User: How does this starting antibody Fv sit on its target, the YcgL domain-containing protein ECA2367?

Target: MFCVIYRSVKRDQTYLYVEKKDDFSRVPEELMKSFGAPQLAMVLPLNGRKKLANADIEKVKLALQEQGFYLQVPPPVESLLTTPV

Starting design: VH: EVQLQESGPSLVKPSQTLSLTCSVTGDSVTSGRWSWIRKFPGNKLEYMGYIIYSGNTDYHPSLKSRISITRDTSKNQYYLQLNSVTTEDTATYYCASGPLSVWGAGTTVTVSS VL: DIVLTQSPATLSVTPGDSVSLSCRASQSLFIMLHWYQQKSHESPRLLIKYAKTLESGIPSRFSGSGSGTDFTLSINSVETEDFGMYFCQQSLYDPITFGGGTKLEIK

Structure prediction before any mutation:
């Protein structure tokens, strides 16, 4: 199983994984619009137990199987600032 | 058509292990993702975890020390074990397939002395 | 964890009314927000996926809108079978989380 990883030119640290190079047919149109023009970053085999720099390879495989894409975004901002003082 | 049905005890005592079965028809438990979700009194839903086609599992961090999800491919079933239950584990338990597109009917489990 | 805040908690309407249910996320979800209906004593049913995509078999009176942190489920001309609970669910961040729900009830 292979994946093709694209970087977003609009959004820092945002990557879109798909199964085939240049095939975004399973990605919702509104997501592609927000993601912007995809910039090819990498083509990788997804062999068994290989790790992708802290990426959860099993979750990537699952997303590609279930929906045809995986969206990697920066970690959520912890919002302790919203607690009233 | 994929169909799921939960089964198991409706009453479990505190400190015991809750064991539930999900029977699957219309698809194989060796294909895709198979999840457990629970709904507490007051309508709060919690995603508990899953088992996928490879047999690998992923669990909600708050449950990781006491949850186990397994399967039996010959029976086309998958299972939930939740150890050391308390009254806070009283909920309706659902099994679900894929990205939560098909759910079972649910089974209510009460944890009480 | 991502918090999904649904409002209002309860919405009382007469059949034939059009309504909107709100779901707000603590972090941007892009379009990775989904809507479920749960009637009394039934399992949840997927209505809308990816904010706007109607699930197969769901009546066209249901629609979704929004992206990022603000999402809306709309029901055009509520029917008697539409009363029940509505939940939003996000799938971008682990763990998967649900909103607290909106109860749609008959006035």
């Amino acid at each position: 199983m292979f994946c093709v990883i694209y970087r977003s030119v609009k959004r820092d640290q945002t990557y879109l994984y798909v199964e085939k190079k240049d095939d975004f047919s399973r990605v919702p149109e509104e997501l592609m619009k927000s993601f912007g023009a995809p910039q090819l970053a990498m083509v990788l085999p997804l062999n068994g137990r290989k790790k992708l720099a802290n990426a959860d390879i099993e979750k990537v495989k699952l997303a590609l199987q279930e929906q045809g894409f995986y969206l990697q975004v920066p970690p959520p901002v912890e919002s302790l600032l919203t607690t009233p003082v | 058509e994929v169909q799921l049905q939960e089964s198991g005890p409706s009453l479990v005592k505190p400190s015991q292990t809750l064991s539930l079965t999900c029977s699957v028809t219309g698809d194989s438990v060796t294909s895709g993702r198979w999840s457990w979700i629970r709904k507490f009194p007051g309508n709060k839903l919690e995603y508990m975890g899953y088992i996928i086609y490879s047999g690998n599992t992923d669990y909600h961090p708050s449950l990781k020390s006491r949850i186990s999800i397994t399967r039996d491919t010959s029976k086309n079933q998958y299972y939930l074990q939740l150890n050391s239950v308390t009254t806070e584990d009283t909920a309706t338990y659902y099994c679900a397939s894929g990205p939560l597109s098909v759910w079972g009917a649910g089974t209510t489990v009460t944890v009480s002395s | 964890d991502i918090v999904l805040t649904q409002s209002p908690a309860t919405l009382s309407v007469t059949p034939g009314d059009s309504v909107s249910l709100s779901c707000r996320a603590s972090q941007s979800l892009f379009i990775m927000l989904h809507w479920y209906q749960q009637k009394s004593h039934e399992s949840p049913r997927l209505l809308i996926k990816y904010a706007k995509t109607l699930e197969s078999g769901i009546p066209s009176r249901f629609s979704g809108s929004g992206s990022g942190t603000d999402f809306t489920l709309s029901i055009n001309s509520v029917e008697t079978e539409d009363f029940g609970m509505y939940f939003c669910q996000q799938s971008l961040y682990d763990p998967i989380t649900f909103g607290g729900g909106t109860k749609l009830e008959i006035k």

Model: The structures and binding effects described here all come from computation, not measurement. H: and L: mark the antibody's heavy and light chains, each numbered sequentially; residues without a prefix belong to the target.

The heavy chain lies against a helix, packing on Leu62, with salt bridges from H:Arg33 to Glu66 and H:Asp58 to Lys59. The light chain covers a largely nonpolar surface that includes Pro28, Leu31, Phe69, Leu71 and Val73, extending to Pro76. It adds salt bridges from L:Asp94 to Lys59 and L:Lys52 to Glu30. This design is the baseline until a trial scores above it.

User: What does H:Gly32→Ser + L:Met32→Phe do?

Model: The glycine in CDR-H1 only grazes Gln65, and the methionine in CDR-L1 packs on Phe69. The pair scores below the baseline. Serine merely brushes Glu66. Phenylalanine adds Leu31 and Leu71, but L:Leu92 loses Leu71 and H:Tyr50 loses Leu62, so the rigid ring may displace existing packing.

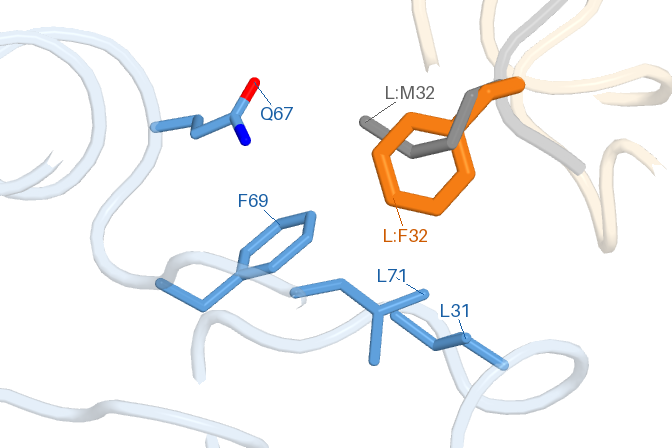
L:Met32→Phe beside Leu31, Phe69 and Leu71, with the old side chain gray, the new one orange and target residues blue. In every panel, a dashed line is a polar contact in that particular model; some don't hold up in repeat predictions, and the text doesn't count them.

User: And H:Tyr50→Val + H:Pro99→His?

Model: The CDR-H2 tyrosine rests on Leu62, and the CDR-H3 proline on Glu66. This trial is predicted to be severely damaging. Valine makes no lasting contact, while histidine hydrogen-bonds to Glu66. That bond may be poor compensation for losing aromatic bulk and a proline that constrains the loop.

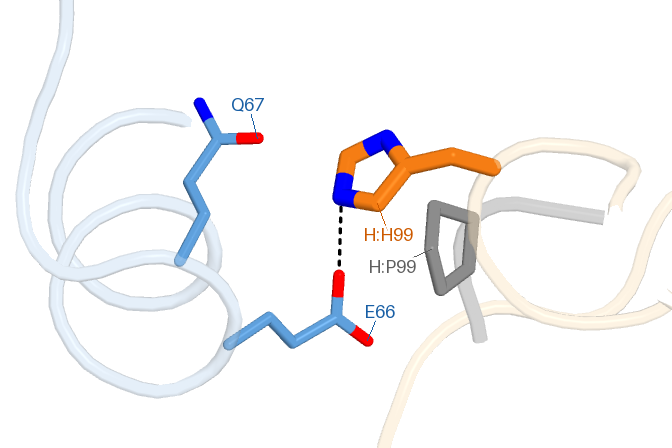
H:Pro99→His with Glu66 and Gln67.

User: How does H:Ile52→Val + L:Asp94→Ser fare?

Model: The isoleucine packs on Glu58 and Leu62, and the CDR-L3 aspartate pairs with Lys59. The result falls below the baseline. Valine keeps only Leu62, and serine offers Lys59 a hydrogen bond in place of a salt bridge. H:Tyr53 gains Lys61 as H:Tyr50 loses Leu62. Reduced packing and lost charge pairing could both contribute.

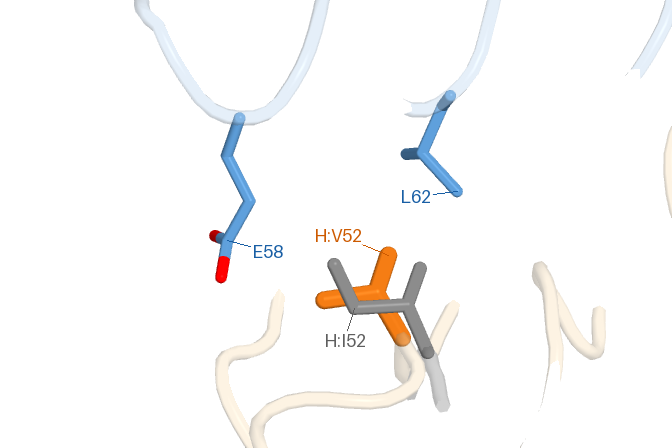
H:Ile52→Val with Glu58 and Leu62.

User: What about H:Ser31→Pro + L:Tyr93→Glu?

Model: The serine skims Gln65. The tyrosine lies across Val73, Pro75 and Pro76 and hydrogen-bonds to the backbone of Pro74. These substitutions are predicted to be tolerated, with little net change. Proline still skims Gln65, glutamate finds no stable partner, and nearby packing shifts. The tyrosine's contacts may matter less than their extent suggests.

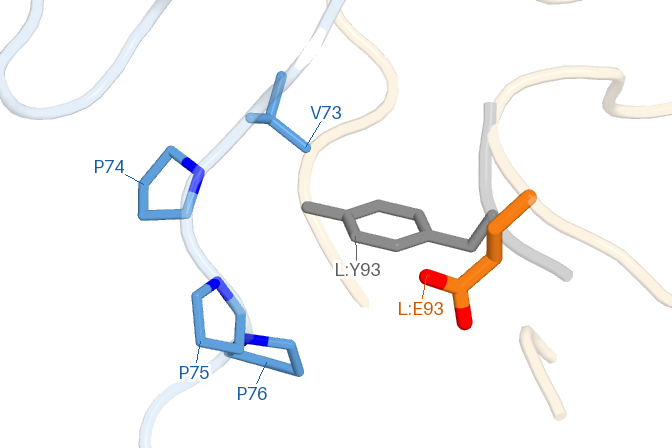
L:Tyr93→Glu with Val73, Pro74, Pro75 and Pro76.

User: What happens with H:Pro99→His + L:Leu92→Arg?

Model: The proline touches Glu66, and the CDR-L3 leucine sits on Leu71 and Val73. The design scores far below the baseline. Its placement is too uncertain to read contacts from. A charge against nonpolar residues is plausibly costly, though histidine also features in the earlier large drop.

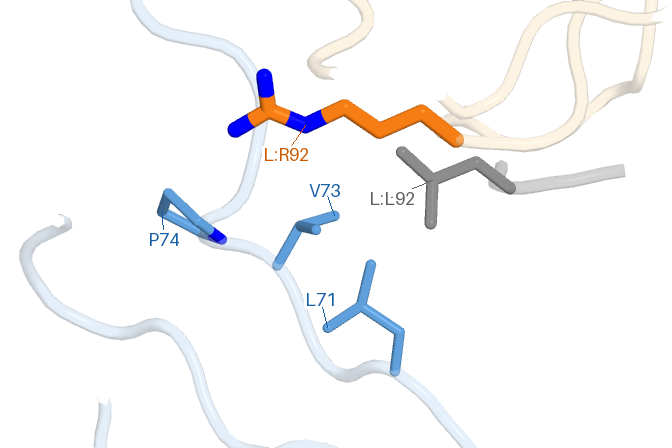
L:Leu92→Arg with Leu71, Val73 and Pro74.

User: How about H:Tyr50→Phe + H:Tyr53→Phe?

Model: H:Tyr50 packs on Leu62, while H:Tyr53 lightly brushes Glu58, Lys61, Leu62 and Gln65. Removing both hydroxyls scores about level with the baseline. H:Phe50 loses steady contact, and H:Phe53 settles on Lys61 and Leu62. Gain and loss may cancel, and neither hydroxyl appears essential.

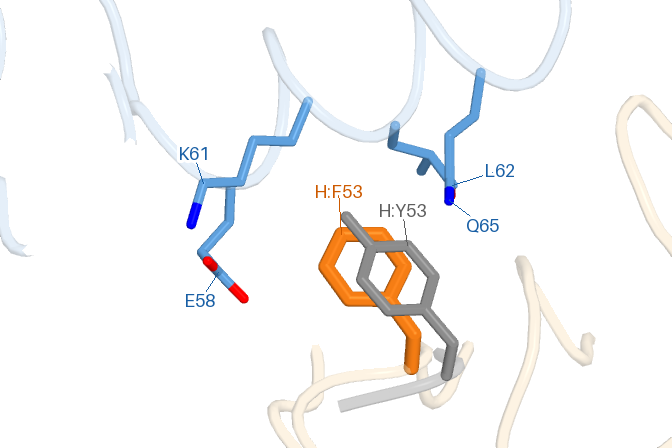
H:Tyr53→Phe with Glu58, Lys61, Leu62 and Gln65.

User: What comes of L:Tyr50→Lys + L:Tyr93→Asp?

Model: L:Tyr50, in CDR-L2, packs on Pro28, Gln67 and Phe69 and hydrogen-bonds to Gln67; L:Tyr93 covers Val73 and the prolines beyond. The pair is predicted to be highly damaging. No reliable binding arrangement emerges. Since an acid at L:93 is tolerated earlier, suspicion falls on lysine replacing a ring against a mostly nonpolar patch.

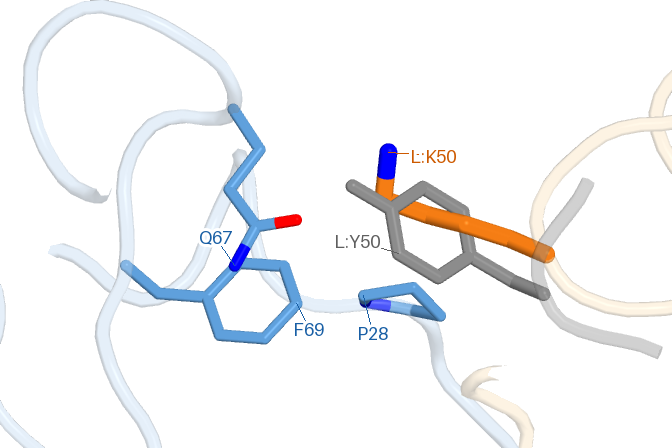
L:Tyr50→Lys with Pro28, Gln67 and Phe69.

User: And L:Phe30→Asp + L:Tyr93→Trp?

Model: The CDR-L1 phenylalanine nestles among Arg11, Leu31, Ser34, Leu71 and Val73, with the tyrosine again along Val73 to Pro76. This combination scores much like the baseline. Aspartate keeps Leu71 and forms a salt bridge with Arg11, which may offset its lost packing. Tryptophan retains the tyrosine's packing without the backbone hydrogen bond, and H:Tyr50 slips off Leu62.

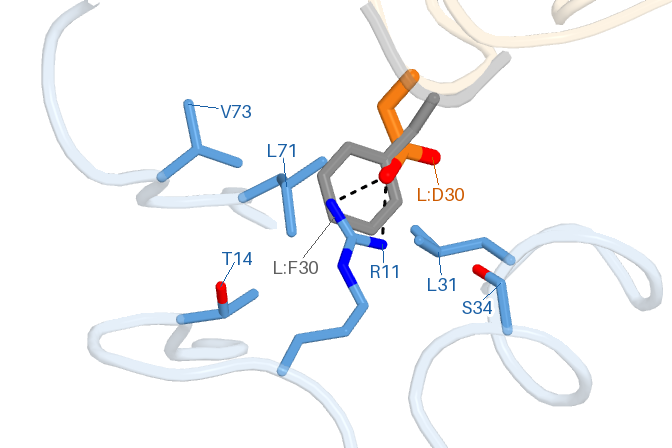
L:Phe30→Asp with Arg11, Leu31, Ser34, Leu71 and Val73.

User: What is the effect of H:Arg33→Tyr + H:Asn56→Asp?

Model: The arginine packs on Leu62 and pairs with Glu66; the asparagine hardly reaches Glu58. The prediction puts this trial far below the baseline. The antibody's position becomes uncertain, so any reason is tentative: one substitution removes a salt bridge, and the other may put an acid near an acid.

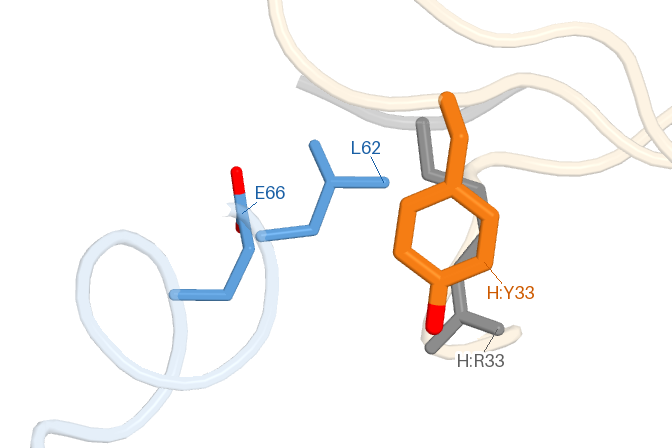
H:Arg33→Tyr with Leu62 and Glu66.

User: How does H:Gly32→Asp + H:Asp58→Phe do?

Model: The glycine sits just within reach of Gln65, and the aspartate bridges to Lys59. Together the substitutions are predicted to be damaging. H:Asp32 lands near Glu66, where like charges probably repel. Phenylalanine packs along Lys59 but cannot pair with its charge. Their separate shares are unclear.

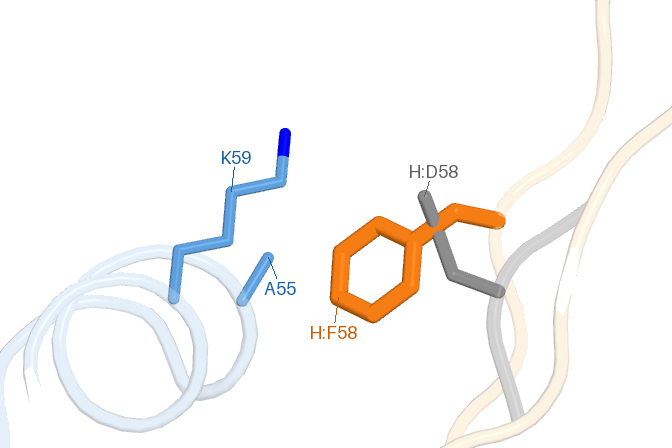
H:Asp58→Phe with Ala55 and Lys59.

User: What about H:Asp58→Tyr + L:Tyr93→Asp?

Model: These replace the same partner of Lys59 and the ring over Val73, Pro75 and Pro76. They are predicted to be tolerated, leaving the standing about unchanged. H:Tyr58 packs on Lys59 and the target's Asp56, also hydrogen-bonding to the latter, which may make up for the salt bridge. L:Asp93 holds no steady contact, again suggesting a permissive position.

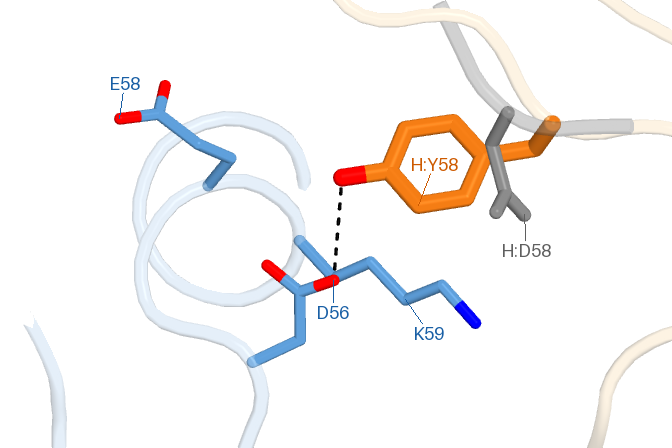
H:Asp58→Tyr with the target's Asp56, Glu58 and Lys59.

User: How does L:Phe30→Trp + L:Met32→Leu compare?

Model: The phenylalanine contacts Arg11, Leu31, Ser34, Leu71 and Val73, and the methionine contacts Phe69. This pair scores above the baseline, and both substitutions carry forward. Tryptophan keeps those partners and adds Thr14 and Phe35, while leucine touches Leu71 as well as Phe69. They probably fill this largely nonpolar surface more completely, though neither can be credited alone.

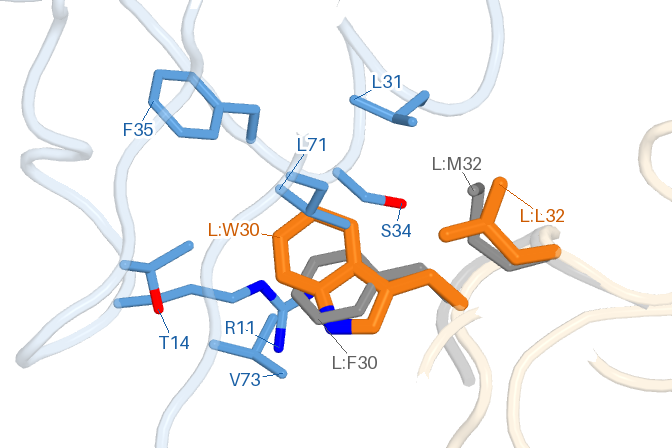
L:Phe30→Trp + L:Met32→Leu with Arg11, Thr14, Leu31, Phe35, Leu71 and Val73.

User: From that baseline, what does L:Trp30→Phe + L:Asp94→Gly do?

Model: The tryptophan spans its broad patch, and the aspartate pairs with Lys59. The change is predicted to be damaging. Phenylalanine gives up Thr14 and Phe35, and glycine leaves Lys59. Either loss could explain the drop, which comes despite a new hydrogen bond from H:Asn56 to Glu58.

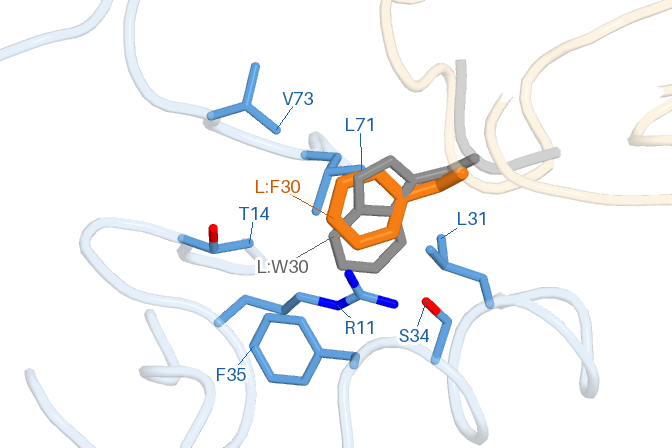
L:Trp30→Phe with Arg11, Thr14, Leu31, Ser34 and Phe35.

User: And L:Ile31→Phe + L:Asp94→Arg?

Model: The CDR-L1 isoleucine fits against Pro28, Glu30 and Leu31, while the aspartate holds Lys59. This trial scores far below the baseline. Phenylalanine loses Pro28, and arginine puts a positive charge beside Lys59. H:Asp58 also loses its bridge to that lysine, and L:Leu92 leaves Leu71. Charge repulsion is a likely contributor.

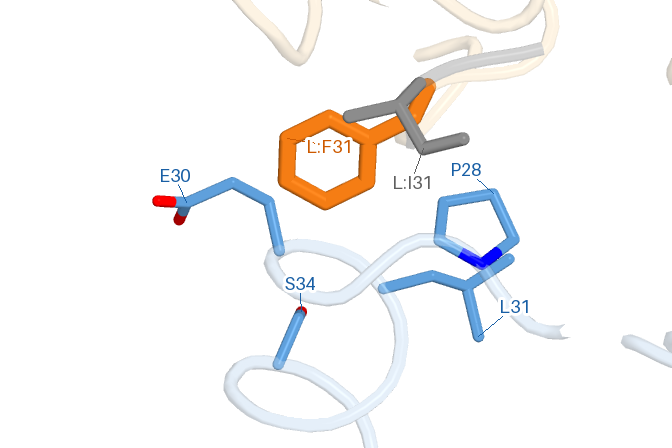
L:Ile31→Phe with Pro28, Glu30, Leu31 and Ser34.

User: What happens with H:Gly98→Ala + L:Leu32→Phe?

Model: The CDR-H3 glycine grazes Glu66, and the leucine packs on Phe69 and Leu71. The design comes in below the baseline. Alanine packs on Glu66, but H:Pro99 no longer does. Phenylalanine adds Leu31 while L:Leu92 loses Leu71, as in the first trial. Both larger side chains may crowd their neighbors.

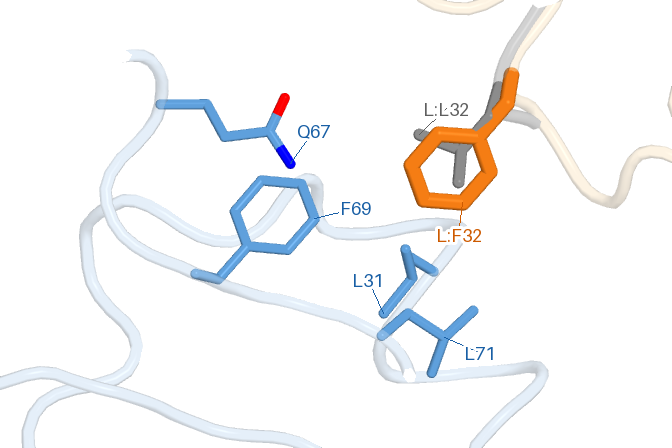
L:Leu32→Phe with Leu31, Gln67, Phe69 and Leu71.

User: How about L:Trp30→Phe + L:Ile31→Leu?

Model: The tryptophan's reach includes Leu31, Ser34 and Phe35, and the isoleucine touches Pro28, Glu30 and Leu31. This pair is predicted to be damaging. Phenylalanine loses Leu31, Ser34 and Phe35, and leucine loses Pro28. H:Asn56 gains contact with Glu58, but the looser fit of CDR-L1 seems to outweigh it.

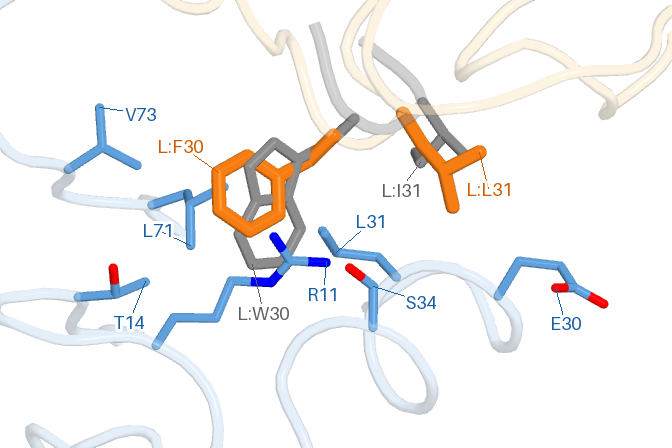
L:Trp30→Phe + L:Ile31→Leu with Arg11, Thr14, Glu30, Leu31 and Ser34.

User: What does H:Arg33→Glu + L:Lys52→Arg do?

Model: The arginine rests on Leu62 and bridges to Glu66; the CDR-L2 lysine bridges to Glu30. The result scores far below the baseline. H:Glu33 pairs with Lys59 instead, H:Asp58 loses that partner, and H:Pro99 leaves Glu66. L:Arg52 only packs on Glu30. Reversing the charge at H:33 probably disturbs the pairing along the helix, despite new hydrogen bonds from H:Tyr53 to Glu58.

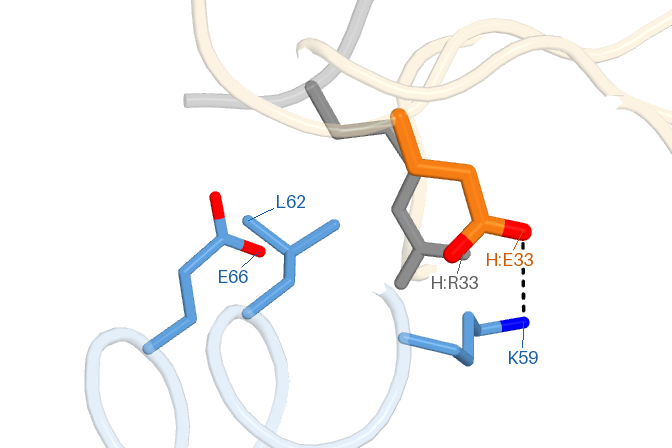
H:Arg33→Glu with Lys59, Leu62 and Glu66.

User: And H:Tyr53→Trp + L:Tyr50→Phe?

Model: H:Tyr53 only brushes Glu58, Lys61, Leu62 and Gln65. L:Tyr50 packs on Pro28, Gln67 and Phe69, with a hydrogen bond to Gln67. The pair is predicted to be advantageous and becomes the baseline. Tryptophan packs on Lys61, Leu62 and Gln65, while phenylalanine keeps the tyrosine's packing without the hydrogen bond. The larger ring's coverage of the helix is a plausible reason, although the substitutions are not separated.

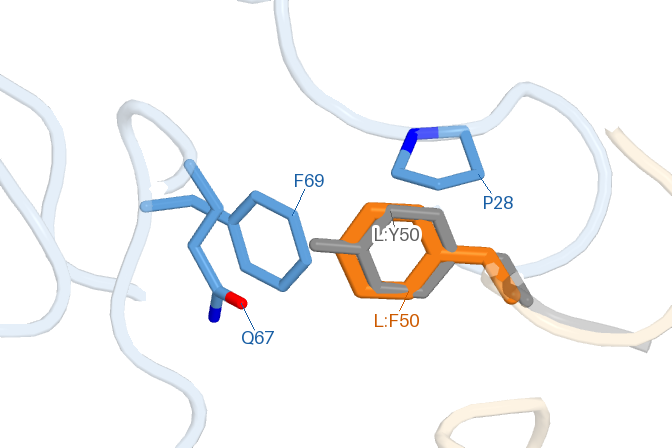
L:Tyr50→Phe with Pro28, Gln67 and Phe69.

User: Which design is best overall?

Model: The one carrying H:Tyr53→Trp + L:Phe30→Trp + L:Met32→Leu + L:Tyr50→Phe. It scores far above the start, with a confidently predicted interface that retains the original salt bridges, although L:Leu32 no longer shows a clear contact.

Final design: VH: EVQLQESGPSLVKPSQTLSLTCSVTGDSVTSGRWSWIRKFPGNKLEYMGYIIWSGNTDYHPSLKSRISITRDTSKNQYYLQLNSVTTEDTATYYCASGPLSVWGAGTTVTVSS VL: DIVLTQSPATLSVTPGDSVSLSCRASQSLWILLHWYQQKSHESPRLLIKFAKTLESGIPSRFSGSGSGTDFTLSINSVETEDFGMYFCQQSLYDPITFGGGTKLEIK

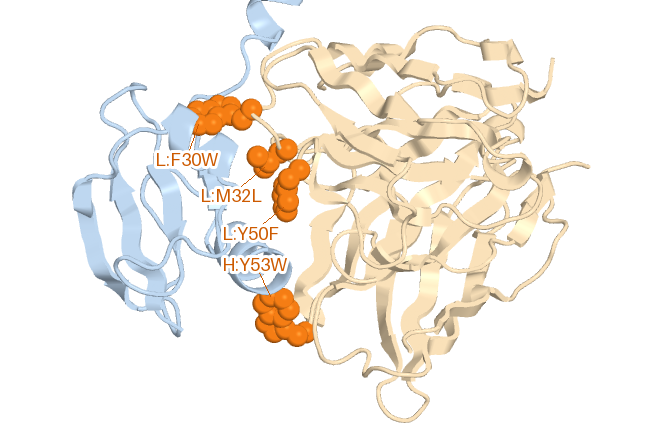
The whole final complex, with the target pale blue, the binder pale orange and side chains that differ from the start as orange spheres.

User: What does this target want from a binder?

Model: Judging from paired substitutions, the predictions favor broad nonpolar packing flanked by matched charges. They favor tryptophan at L:30, reaching Thr14 and Phe35, and at H:53, over Lys61, Leu62 and Gln65. The light chain does best with an aromatic ring at L:50 against Pro28 and Phe69, isoleucine at L:31, and leucine at L:32 and L:92.

For charge, they favor H:Arg33 opposite Glu66 and L:Asp94 opposite Lys59, with aspartate or possibly tyrosine at H:58. H:Pro99 appears worth keeping, whereas L:93 accepts either rings or acids.

The predictions argue against acids near Glu66, a positive charge beside Lys59, basic residues at L:50 or L:92, and phenylalanine at L:32, where extra contacts seem to come at a neighbor's expense.